# Reshaping an antibody interface with rice cysteine proteinase inhibitor 10

The starting design is an antibody Fv modelled against the strands, nearby loops and a short helical segment of cysteine proteinase inhibitor 10 from Oryza sativa subsp. indica. Every structure and binding outcome here comes from computation rather than experiment.

Target sequence: DEASPSNAAAPAAPVLVGGRTEIRDVGSNKAVQSLGRFAVAEHNRRLRHGGSGGPADPVPVKLAFARVVEAQKQVVSGVAYYLKVAASARDPRGGAAAGGDRVFDAVVVVKAWLKSKELVSFTPASSTK

Starting design: VH: QVQLQESGPGLVKPSETLSLTCTVSGFTDKYFYGHWVRQAPGKGLEWLGVINSEGKTRYNTPFTSRLTISVDTSKNQFSLKLSSVTAADTAVYYCARVSFSGQIHWGQGTLVTVSS VL: EIVLTQSPDFQSVTPKEKVTITCRASQSIDLFLHWYQQKPDQSPKLLIKHAKRLQSGIPSRFSGSGSGTDFTLTINSLEAEDAATYYCQQTFQDPYTFGQGTKLEIK

The predicted pose of the binder on its target:
């Protein structure tokens, strides 16, 4: 379900953009895992609505969320989370991948003071080897 | 479907306060944020500020001393007051609402002229 | 404040031609760049969000590309109704800012 960003991780109202920082212990970080789940759910929703996902979606299949394996954050207007998300195709007979999870790059921006969460991008991980 | 309409006086005297209200209809989610953007004649778009449904605001830096944005959830409205106006504040003023999921809807805009 | 510089300021174009408009940011803004269309006497209309994501209801002849500091809006086969002013906007950092605009007219 939806989780608010951690108050301990929430920045002061940004005046300047910060650099990207690694989020440690991602596997046990419930807030980060919730963001990954949101990213997959939003990706799937955009596929169902066709037009909202754009005409040439780089990931044209619905996915089942497994976990977030890496995460970085960056103070912007809000906080941008750069997630590596492990997920599997719901229809594995689609012919695209060997079985099991694949990794995707997801960017989610959270503006806690606006109660806003938005998927910025969802793409195959750049390292495909 | 979400619709926004700006309302308020189209003519404001210099040194007085410009006051506009954006009335929002057709929405189903309780969380949103409202933006004000203006466009001087023949010029580009200028972001003024934002308010969330709980009344928290952020303003563009040049306007922090003159701008007040407020929200009235019982009337589904958010408002702008800009004090101490001059001819430089003559513009079309737009309201816009961004839903929790990031969808944006714009009002049609209203021209406010600052003149004696 | 992040300055967005569009190019060209103005372009007169023939229908069916490809049109390219650029937006350069004064610092990296990652993917937090959006494209708007504004026709005379109308409010801005969002075309592309986060550099590349075409909005629902926008014709597929529009596309966006880029990241970091250099961004491009492309109209693949211009239609007469595409005559308008186009603005880029960044939401990477407060205050949000717009480019100065690019006006397209039909020859």
């Amino acid at each position: 379900d939806e989780a608010s960003p951690s108050n301990a991780a929430a920045p002061a109202a940004p005046v300047l953009v910060g650099g990207r920082t690694e989020i440690r212990d991602v596997g046990s970080n419930k807030a980060v895992q919730s963001l990954g789940r949101f990213a997959v759910a939003e990706h799937n929703r955009r596929l169902r609505h066709g037009g909202s996902g754009g005409p040439a979606d780089p990931v044209p299949v619905k996915l089942a969320f497994a976990r977030v394996v890496e995460a970085q954050k960056q103070v912007v207007s809000g906080v941008a989370y750069y997630l590596k998300v492990a997920a599997s195709a719901r229809d594995p007979r689609g012919g695209a991948a060997a079985g099991g999870d694949r990794v995707f790059d997801a960017v989610v921006v959270v503006k806690a003071w606006l109660k806003s969460k938005e998927l910025v991008s969802f793409t195959p991980a750049s390292s495909t080897k | 479907q979400v619709q926004l309409q700006e309302s308020g006086p189209g003519l404001v005297k210099p040194s007085e306060t410009l006051s506009l209200t954006c009335t929002v209809s057709g929405f189903t989610d309780k969380y949103f944020y409202g933006h004000w953007v203006r466009q001087a004649p023949g010029k580009g778009l200028e972001w003024l500020g934002v308010i969330n449904s709980e009344g928290k605001t952020r303003y563009n830096t040049p306007f922090t001393s003159r701008l007040t944005i407020s929200v009235d959830t019982s009337k589904n409205q958010f408002s702008l007051k800009l004090s101490s106006v001059t001819a430089a504040d003559t513009a079309v003023y737009y309201c816009a609402r961004v839903s929790f999921s990031g969808q944006i809807h714009w009002g049609q805009g209203t021209l406010v002229t600052v003149s004696s | 404040e992040i300055v967005l510089t569009q190019s060209p300021d103005f372009q007169s174009v023939t229908p069916k031609e490809k049109v390219t408009i650029t937006c350069r940011a004064s610092q990296s803004i990652d993917l937090f760049l959006h494209w708007y269309q504004q026709k005379p006497d109308q409010s801005p209309k969002l075309l592309i969000k986060h550099a590349k994501r075409l909005q629902s209801g926008i014709p597929s002849r529009f596309s966006g590309s880029g990241s970091g500091t250099d961004f491009t809006l492309t109209i693949n086969s211009l239609e007469a109704e595409d005559a308008a002013t186009y603005y880029c906007q960044q939401t990477f950092q407060d205050p949000y800012t717009f480019g100065q605009g690019t006006k397209l007219e039909i020859k």

Numbering runs sequentially along each chain, not by antibody convention. Binder residues carry the label VH or VL, and unlabelled residues belong to the target.

VH covers the helical W113 and L114 and the adjoining K115 and S116. VL lies across strand residues including V109, E118 and V120, while its CDR-L3 reaches the loop residues V17, V76 and S77. Each step changes the template, meaning the best design so far, and is judged against it.

## Step 1: VL Y96N

Our model suggests that VL Y96N hinders recognition of the target. The CDR-L3 tyrosine rests against S77 and hydrogen-bonds to both S77 and K111. Asparagine, probably too short to span the gap, holds no lasting contact, and the pose shifts. The starting design remains the template.

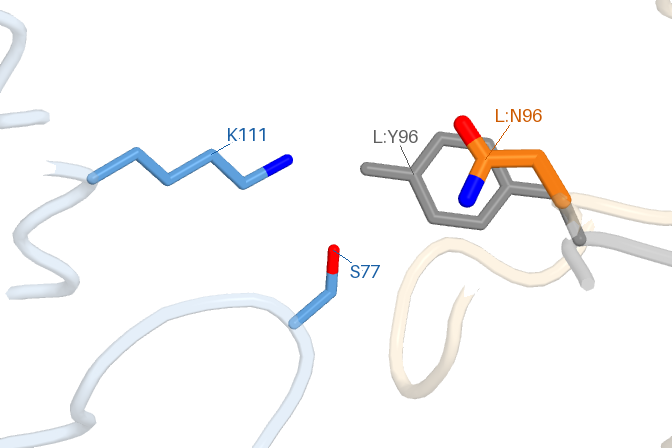
VL Y96N is shown with S77 and K111, the old side chain in gray, the new one in orange and target residues in blue. Throughout, dashed lines are the polar contacts of just the one model drawn; the discussion ignores those that don't recur across predictions.

## Step 2: VH S101Q

A quick look at VH S101Q: it is predicted to help binding. This CDR-H3 serine only grazes K117 and E118, and glutamine finds no consistent partner. The pose shifts, but the contacts do not explain the gain. VH S101Q enters the template.

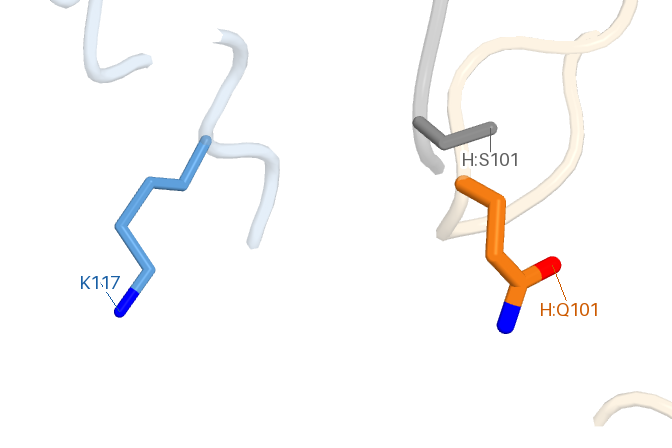
VH S101Q is shown with K117.

## Step 3: VL F32W

Should VL F32W be made, recognition is expected to deteriorate sharply. The CDR-L1 phenylalanine sits on a hydrophobic strand patch formed by A80, V109 and V120. With tryptophan, the binder cannot be placed reliably, perhaps because the larger ring does not fit. The phenylalanine stays.

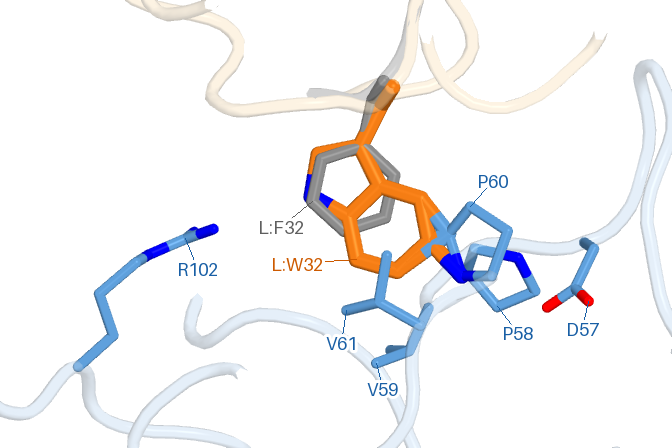
VL F32W is shown with D57 to V61 and R102, with the old binder overlaid on the new pose.

## Step 4: VL D30T

Against this target, the VL D30T variant is a far worse predicted binder than the template. The CDR-L1 aspartate forms a salt bridge with R20 and a hydrogen bond to Y82. Threonine lacks the charge, and no trustworthy pose emerges. This template appears to rely on that polar anchor, and keeps it.

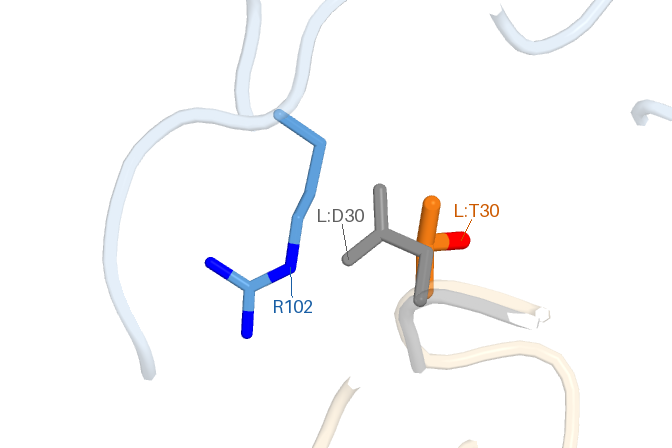
VL D30T is shown with R102, with the old binder overlaid on the new pose.

## Step 5: VH Y33W, VL K49H and VL H50F

With VH Y33W, VL K49H and VL H50F, predicted binding goes down steeply. In the template, VH Y33 of CDR-H1 leans on L114, framework residue VL K49 pairs with E118, and VL H50 of CDR-L2 touches E118 and V120. The variant's placement is too uncertain to assign contacts. Lost charge pairing or added bulk could be responsible, but no single change can be blamed. None is kept.

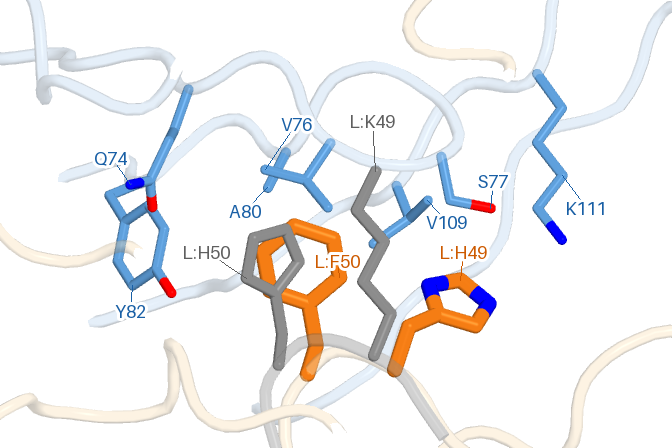
VL H50F and VL K49H are shown with Q74, V76, S77, A80, Y82, V109 and K111, with the old binder overlaid on the new pose.

## Step 6: VH R58E

In the model, the VH R58E variant seems to bind far less strongly than the template. The CDR-H2 arginine lies against W113. Glutamate instead hydrogen-bonds to S77 and forms a salt bridge with K111, while the pose shifts and VH V50 slides from W113 to L114. The new polar bonds apparently fail to repay the disturbed packing, and the arginine stays.

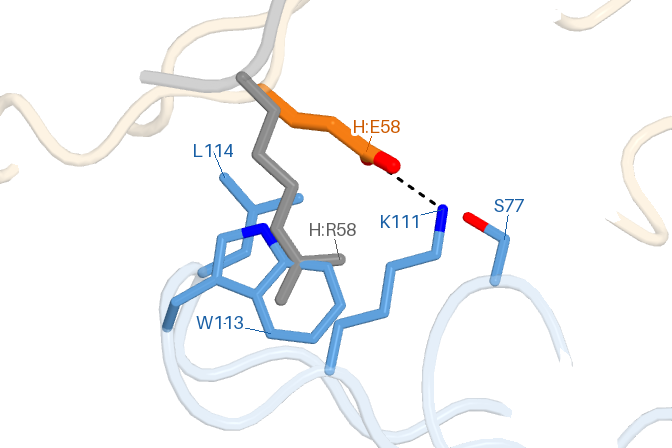
VH R58E is shown with S77, K111, W113 and L114, with the old binder overlaid on the new pose.

## Step 7: VH Y31N

Our model suggests that VH Y31N slightly enhances recognition. The CDR-H1 tyrosine rests on K115, whereas asparagine makes no persistent contact. The ring seems dispensable, though the contacts leave the small gain unexplained. VH Y31N joins the template.

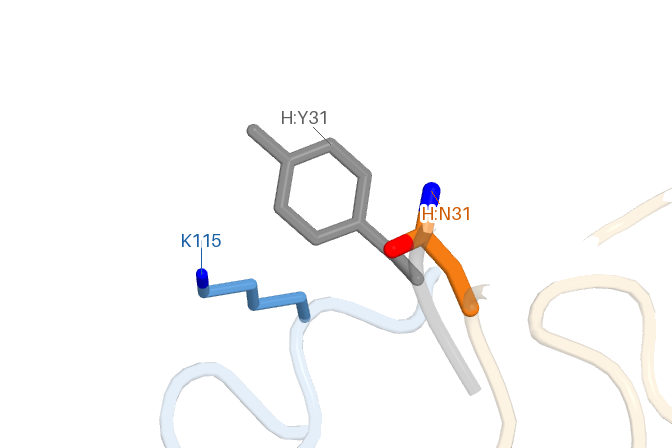
VH Y31N is shown with K115.

## Step 8: VH Y33E, VH F100S and VH G102N

In brief, VH Y33E, VH F100S and VH G102N together are predicted to help binding. VH E33 keeps the tyrosine's contact with L114, adds a salt bridge to K111, and both touches and hydrogen-bonds to W113.

In CDR-H3, VH F100 lies across L114, K115 and S116 and shares a backbone hydrogen bond with K117; serine only brushes this stretch. Meanwhile VH N102, replacing a glycine that hardly reaches E118, presses against that residue and hydrogen-bonds to S116 and the K117 backbone. Elsewhere, VH N31 meets K115, and VH T57 and VH R58 reach A12 and V15 in the target's N-terminal loop.

Polar side chains plausibly suit this charged surface, but the credit belongs to the group. All three enter the template.

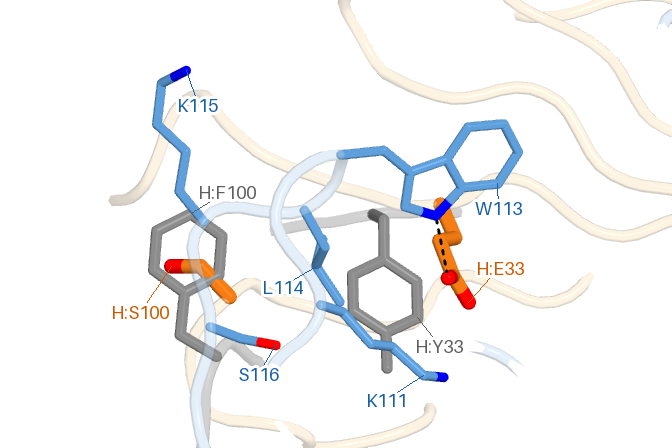
VH F100S and VH Y33E are shown with K111 and W113 to S116.

## Step 9: VL D94W

Should VL D94W be made, recognition is expected to continue much as before. The CDR-L3 aspartate touches P14 and V15 and hydrogen-bonds to the V15 backbone. Tryptophan gives up that bonding and lies against V15, S77 and W113. The exchange appears even, and the template stands.

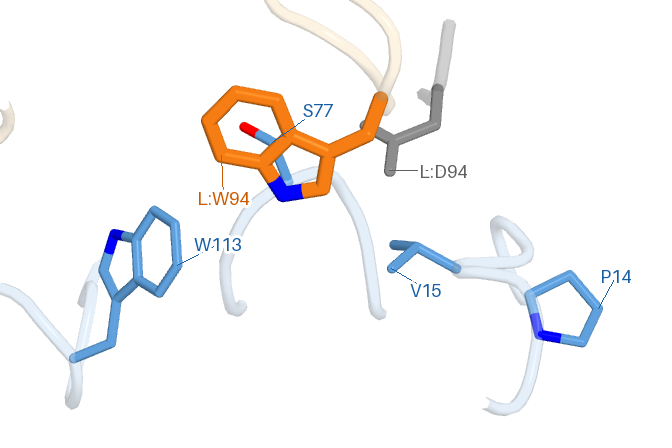
VL D94W is shown with P14, V15, S77 and W113.

## Step 10: VH S99D, VL D30T and VL D94Y

The variant with VH S99D, VL D30T and VL D94Y is about as good a predicted binder as the template. VH D99 in CDR-H3 skims L114, as the serine does. VL T30 loses the bonds to R20 and Y82, and VL Y94 leaves P14 and V15 for S77.

VL D30T, so costly alone in step 4, is tolerated here. The newer template or the accompanying changes may compensate, possibly through the added packing of VL F32 on A80 and V120. Nothing is carried forward.

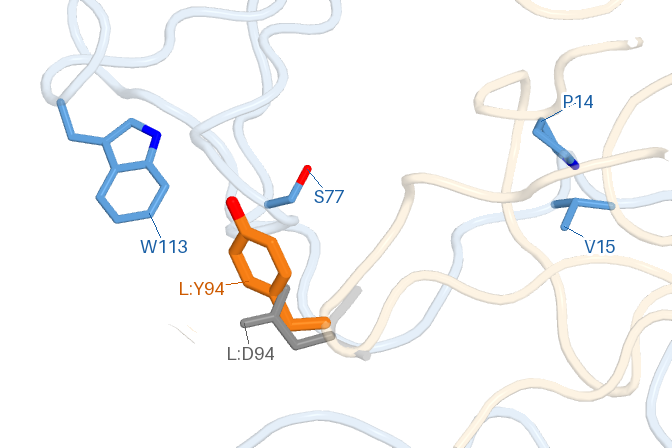
VL D94Y is shown with P14, V15, S77 and W113.

## Step 11: VH E54Q

With VH E54Q, predicted binding stays roughly put. The neutral amide removes a CDR-H2 salt bridge to K115 and makes no regular contact of its own. The bridge may be worth little, or new VL packing on Q74, A80 and Y82 may offset its loss. The template keeps glutamate.

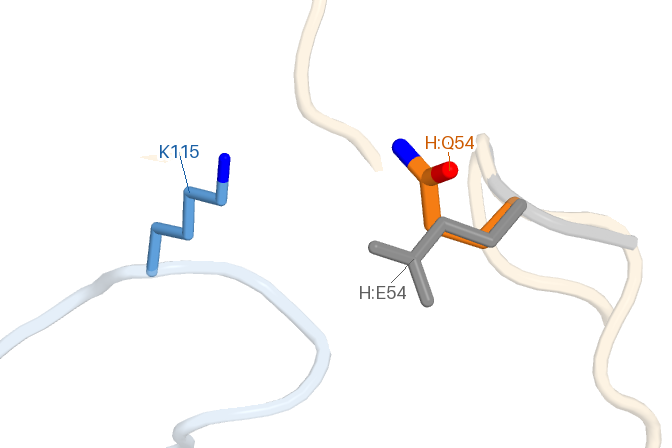
VH E54Q is shown with K115.

## Step 12: VH E33A, VH R58Y and VL D94W

As modelled, the variant with VH E33A, VH R58Y and VL D94W seems to bind about as strongly as the template. VH A33 still touches W113 but cannot pair with K111. VH Y58 leaves V15, S77 and W113 for N7, and the pose shifts. VL W94 settles against S77 and W113, perhaps replacing the cover that CDR-H2 withdraws from W113. The template is unchanged.

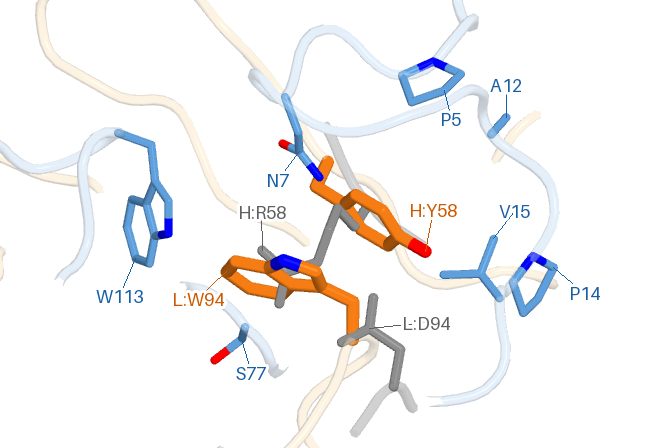
VH R58Y and VL D94W are shown with P5, N7, A12, P14, V15, S77 and W113.

## Step 13: VH G34A, VH K56E and VL D94Y

Our model suggests that VH G34A, VH K56E and VL D94Y together have little effect on recognition. VH position 34, in CDR-H1, has no stable contact before or after. VH K56 in CDR-H2 lies along W113, whereas glutamate merely skirts A10 and P11. VL Y94 trades P14 and V15 for packing and a hydrogen bond at S77. New bonds from VH N31 and VH S53 to the W113 backbone may balance the losses. None of the changes is adopted.

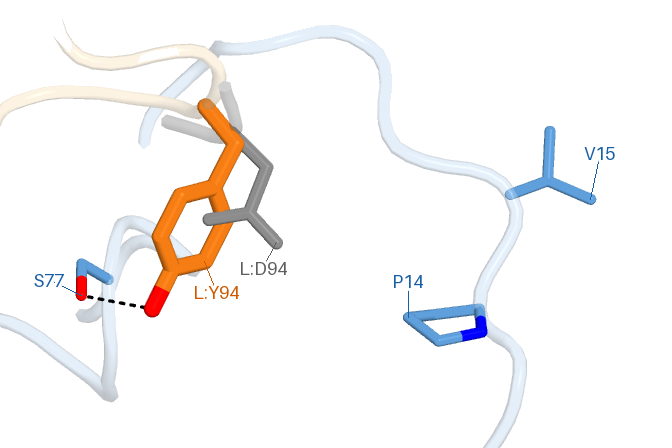
VL D94Y is shown with P14, V15 and S77.

## Step 14: VL Y96H

A quick look at VL Y96H: it seems neutral for predicted binding. Histidine preserves the hydrogen bond to S77 but loses the packing there. Unlike in step 1, the template's tyrosine has no bond to K111, which now pairs with VH E33, so there may be less to lose. The tyrosine stays.

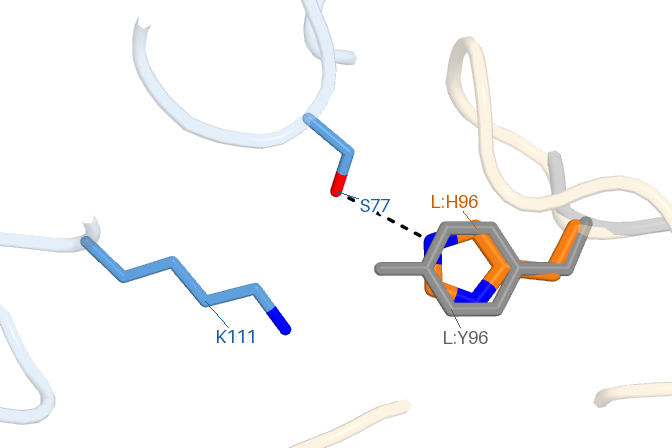
VL Y96H is shown with S77 and K111.

## Step 15: VH T57M

Should VH T57M be made, recognition is predicted to remain about the same. This CDR-H2 position bonds to A12 backbone to backbone, which methionine can also do. It adds packing on P11, while VH R58 loses its hydrogen bond to S77. The template keeps threonine.

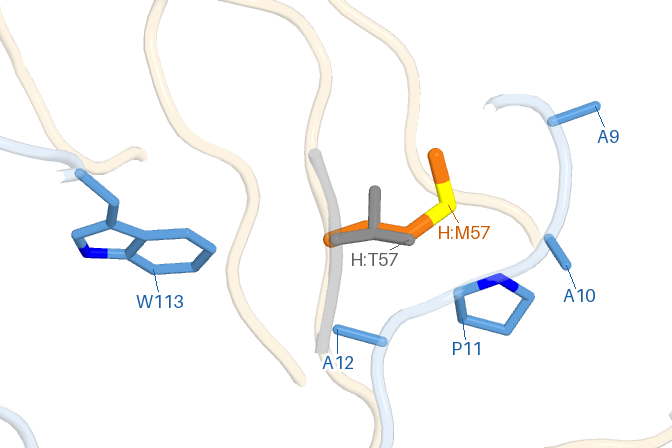
VH T57M is shown with A9 to A12 and W113.

## Step 16: VL Y96D

Against this target, the VL Y96D variant is computed to be about as good a binder as the template. Aspartate gives up both the packing and the hydrogen bond at S77. This supports the inference that the position matters less in this template than at the start. The change is not kept.

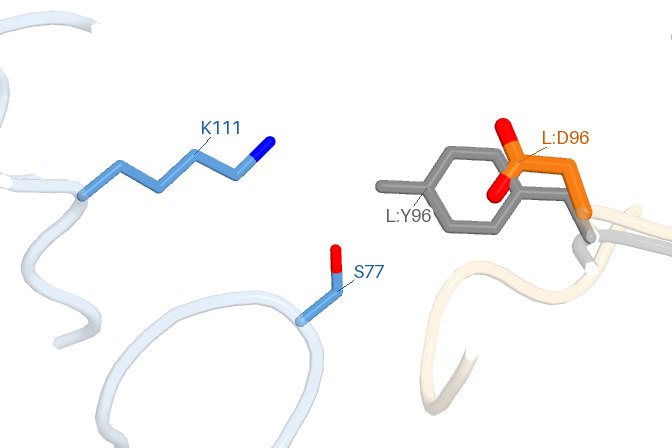
VL Y96D is shown with S77 and K111.

## Step 17: VH N52W, VH R58W and VH Y59V

With VH N52W, VH R58W and VH Y59V, all in CDR-H2, predicted binding goes down. VH W52 touches A10, P11 and W113 but lacks the asparagine's hydrogen bond to the W113 backbone. VH W58 leaves V15, S77 and W113 for A13 and P14, and VH V59 loses the tyrosine's contact with P11. Bulk against the N-terminal loop seems a poor substitute, although the three effects cannot be separated. The template stands.

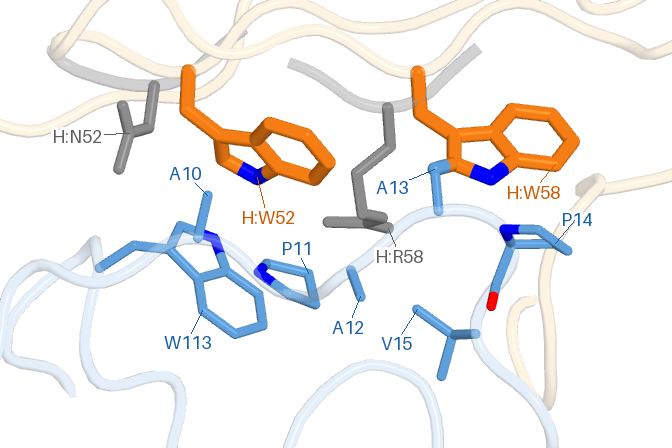
VH R58W and VH N52W are shown with A10 to V15 and W113.

## The final design

The best design is the template from step 8, carrying VH Y31N, VH Y33E, VH F100S, VH S101Q and VH G102N. It is predicted to bind far better than the start, and its interface is modelled with confidence.

Final design: VH: QVQLQESGPGLVKPSETLSLTCTVSGFTDKNFEGHWVRQAPGKGLEWLGVINSEGKTRYNTPFTSRLTISVDTSKNQFSLKLSSVTAADTAVYYCARVSSQNQIHWGQGTLVTVSS VL: EIVLTQSPDFQSVTPKEKVTITCRASQSIDLFLHWYQQKPDQSPKLLIKHAKRLQSGIPSRFSGSGSGTDFTLTINSLEAEDAATYYCQQTFQDPYTFGQGTKLEIK

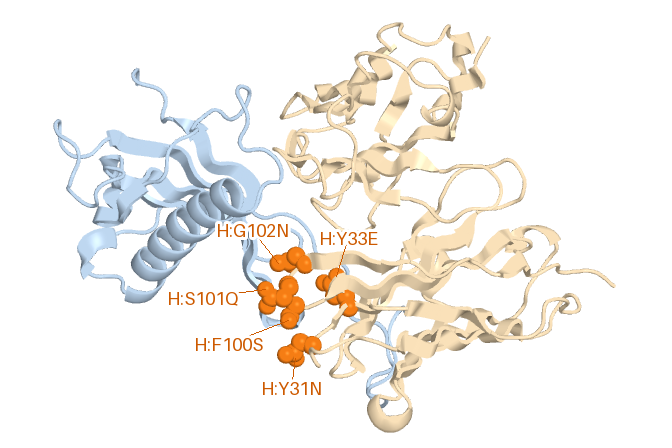
The whole final complex is shown with the target in pale blue, the binder in pale orange and side chains that differ from the start as orange spheres.

## What this target wants

The predictions favor a binder that surrounds W113. VH V50, VH K56 and VH R58 supply aliphatic packing, and VH N52 offers an amide to its backbone. They also favor, as a set, acidic VH E33 near K111, small VH S100 and an amide at VH N102 beside S116 and K117. VH Q101 and, slightly, VH N31 help for reasons the contacts leave open.

On VL, the favored design places phenylalanines at positions 32 and 92 against the target's valines, with VL D30 opposite R20 and VL K49 opposite E118. VH positions 54 and 57 and VL position 94 tolerate the alternatives tried. VL D30 and VL Y96 matter in early templates but can be replaced in later variants, so tolerance needs checking in each background.

The predictions argue against tryptophan at VL position 32, glutamate at VH position 58, and the aromatic-rich combinations tried around W113, L114 and E118. They favor preserving the overall fit over adding a salt bridge or a larger ring at its expense.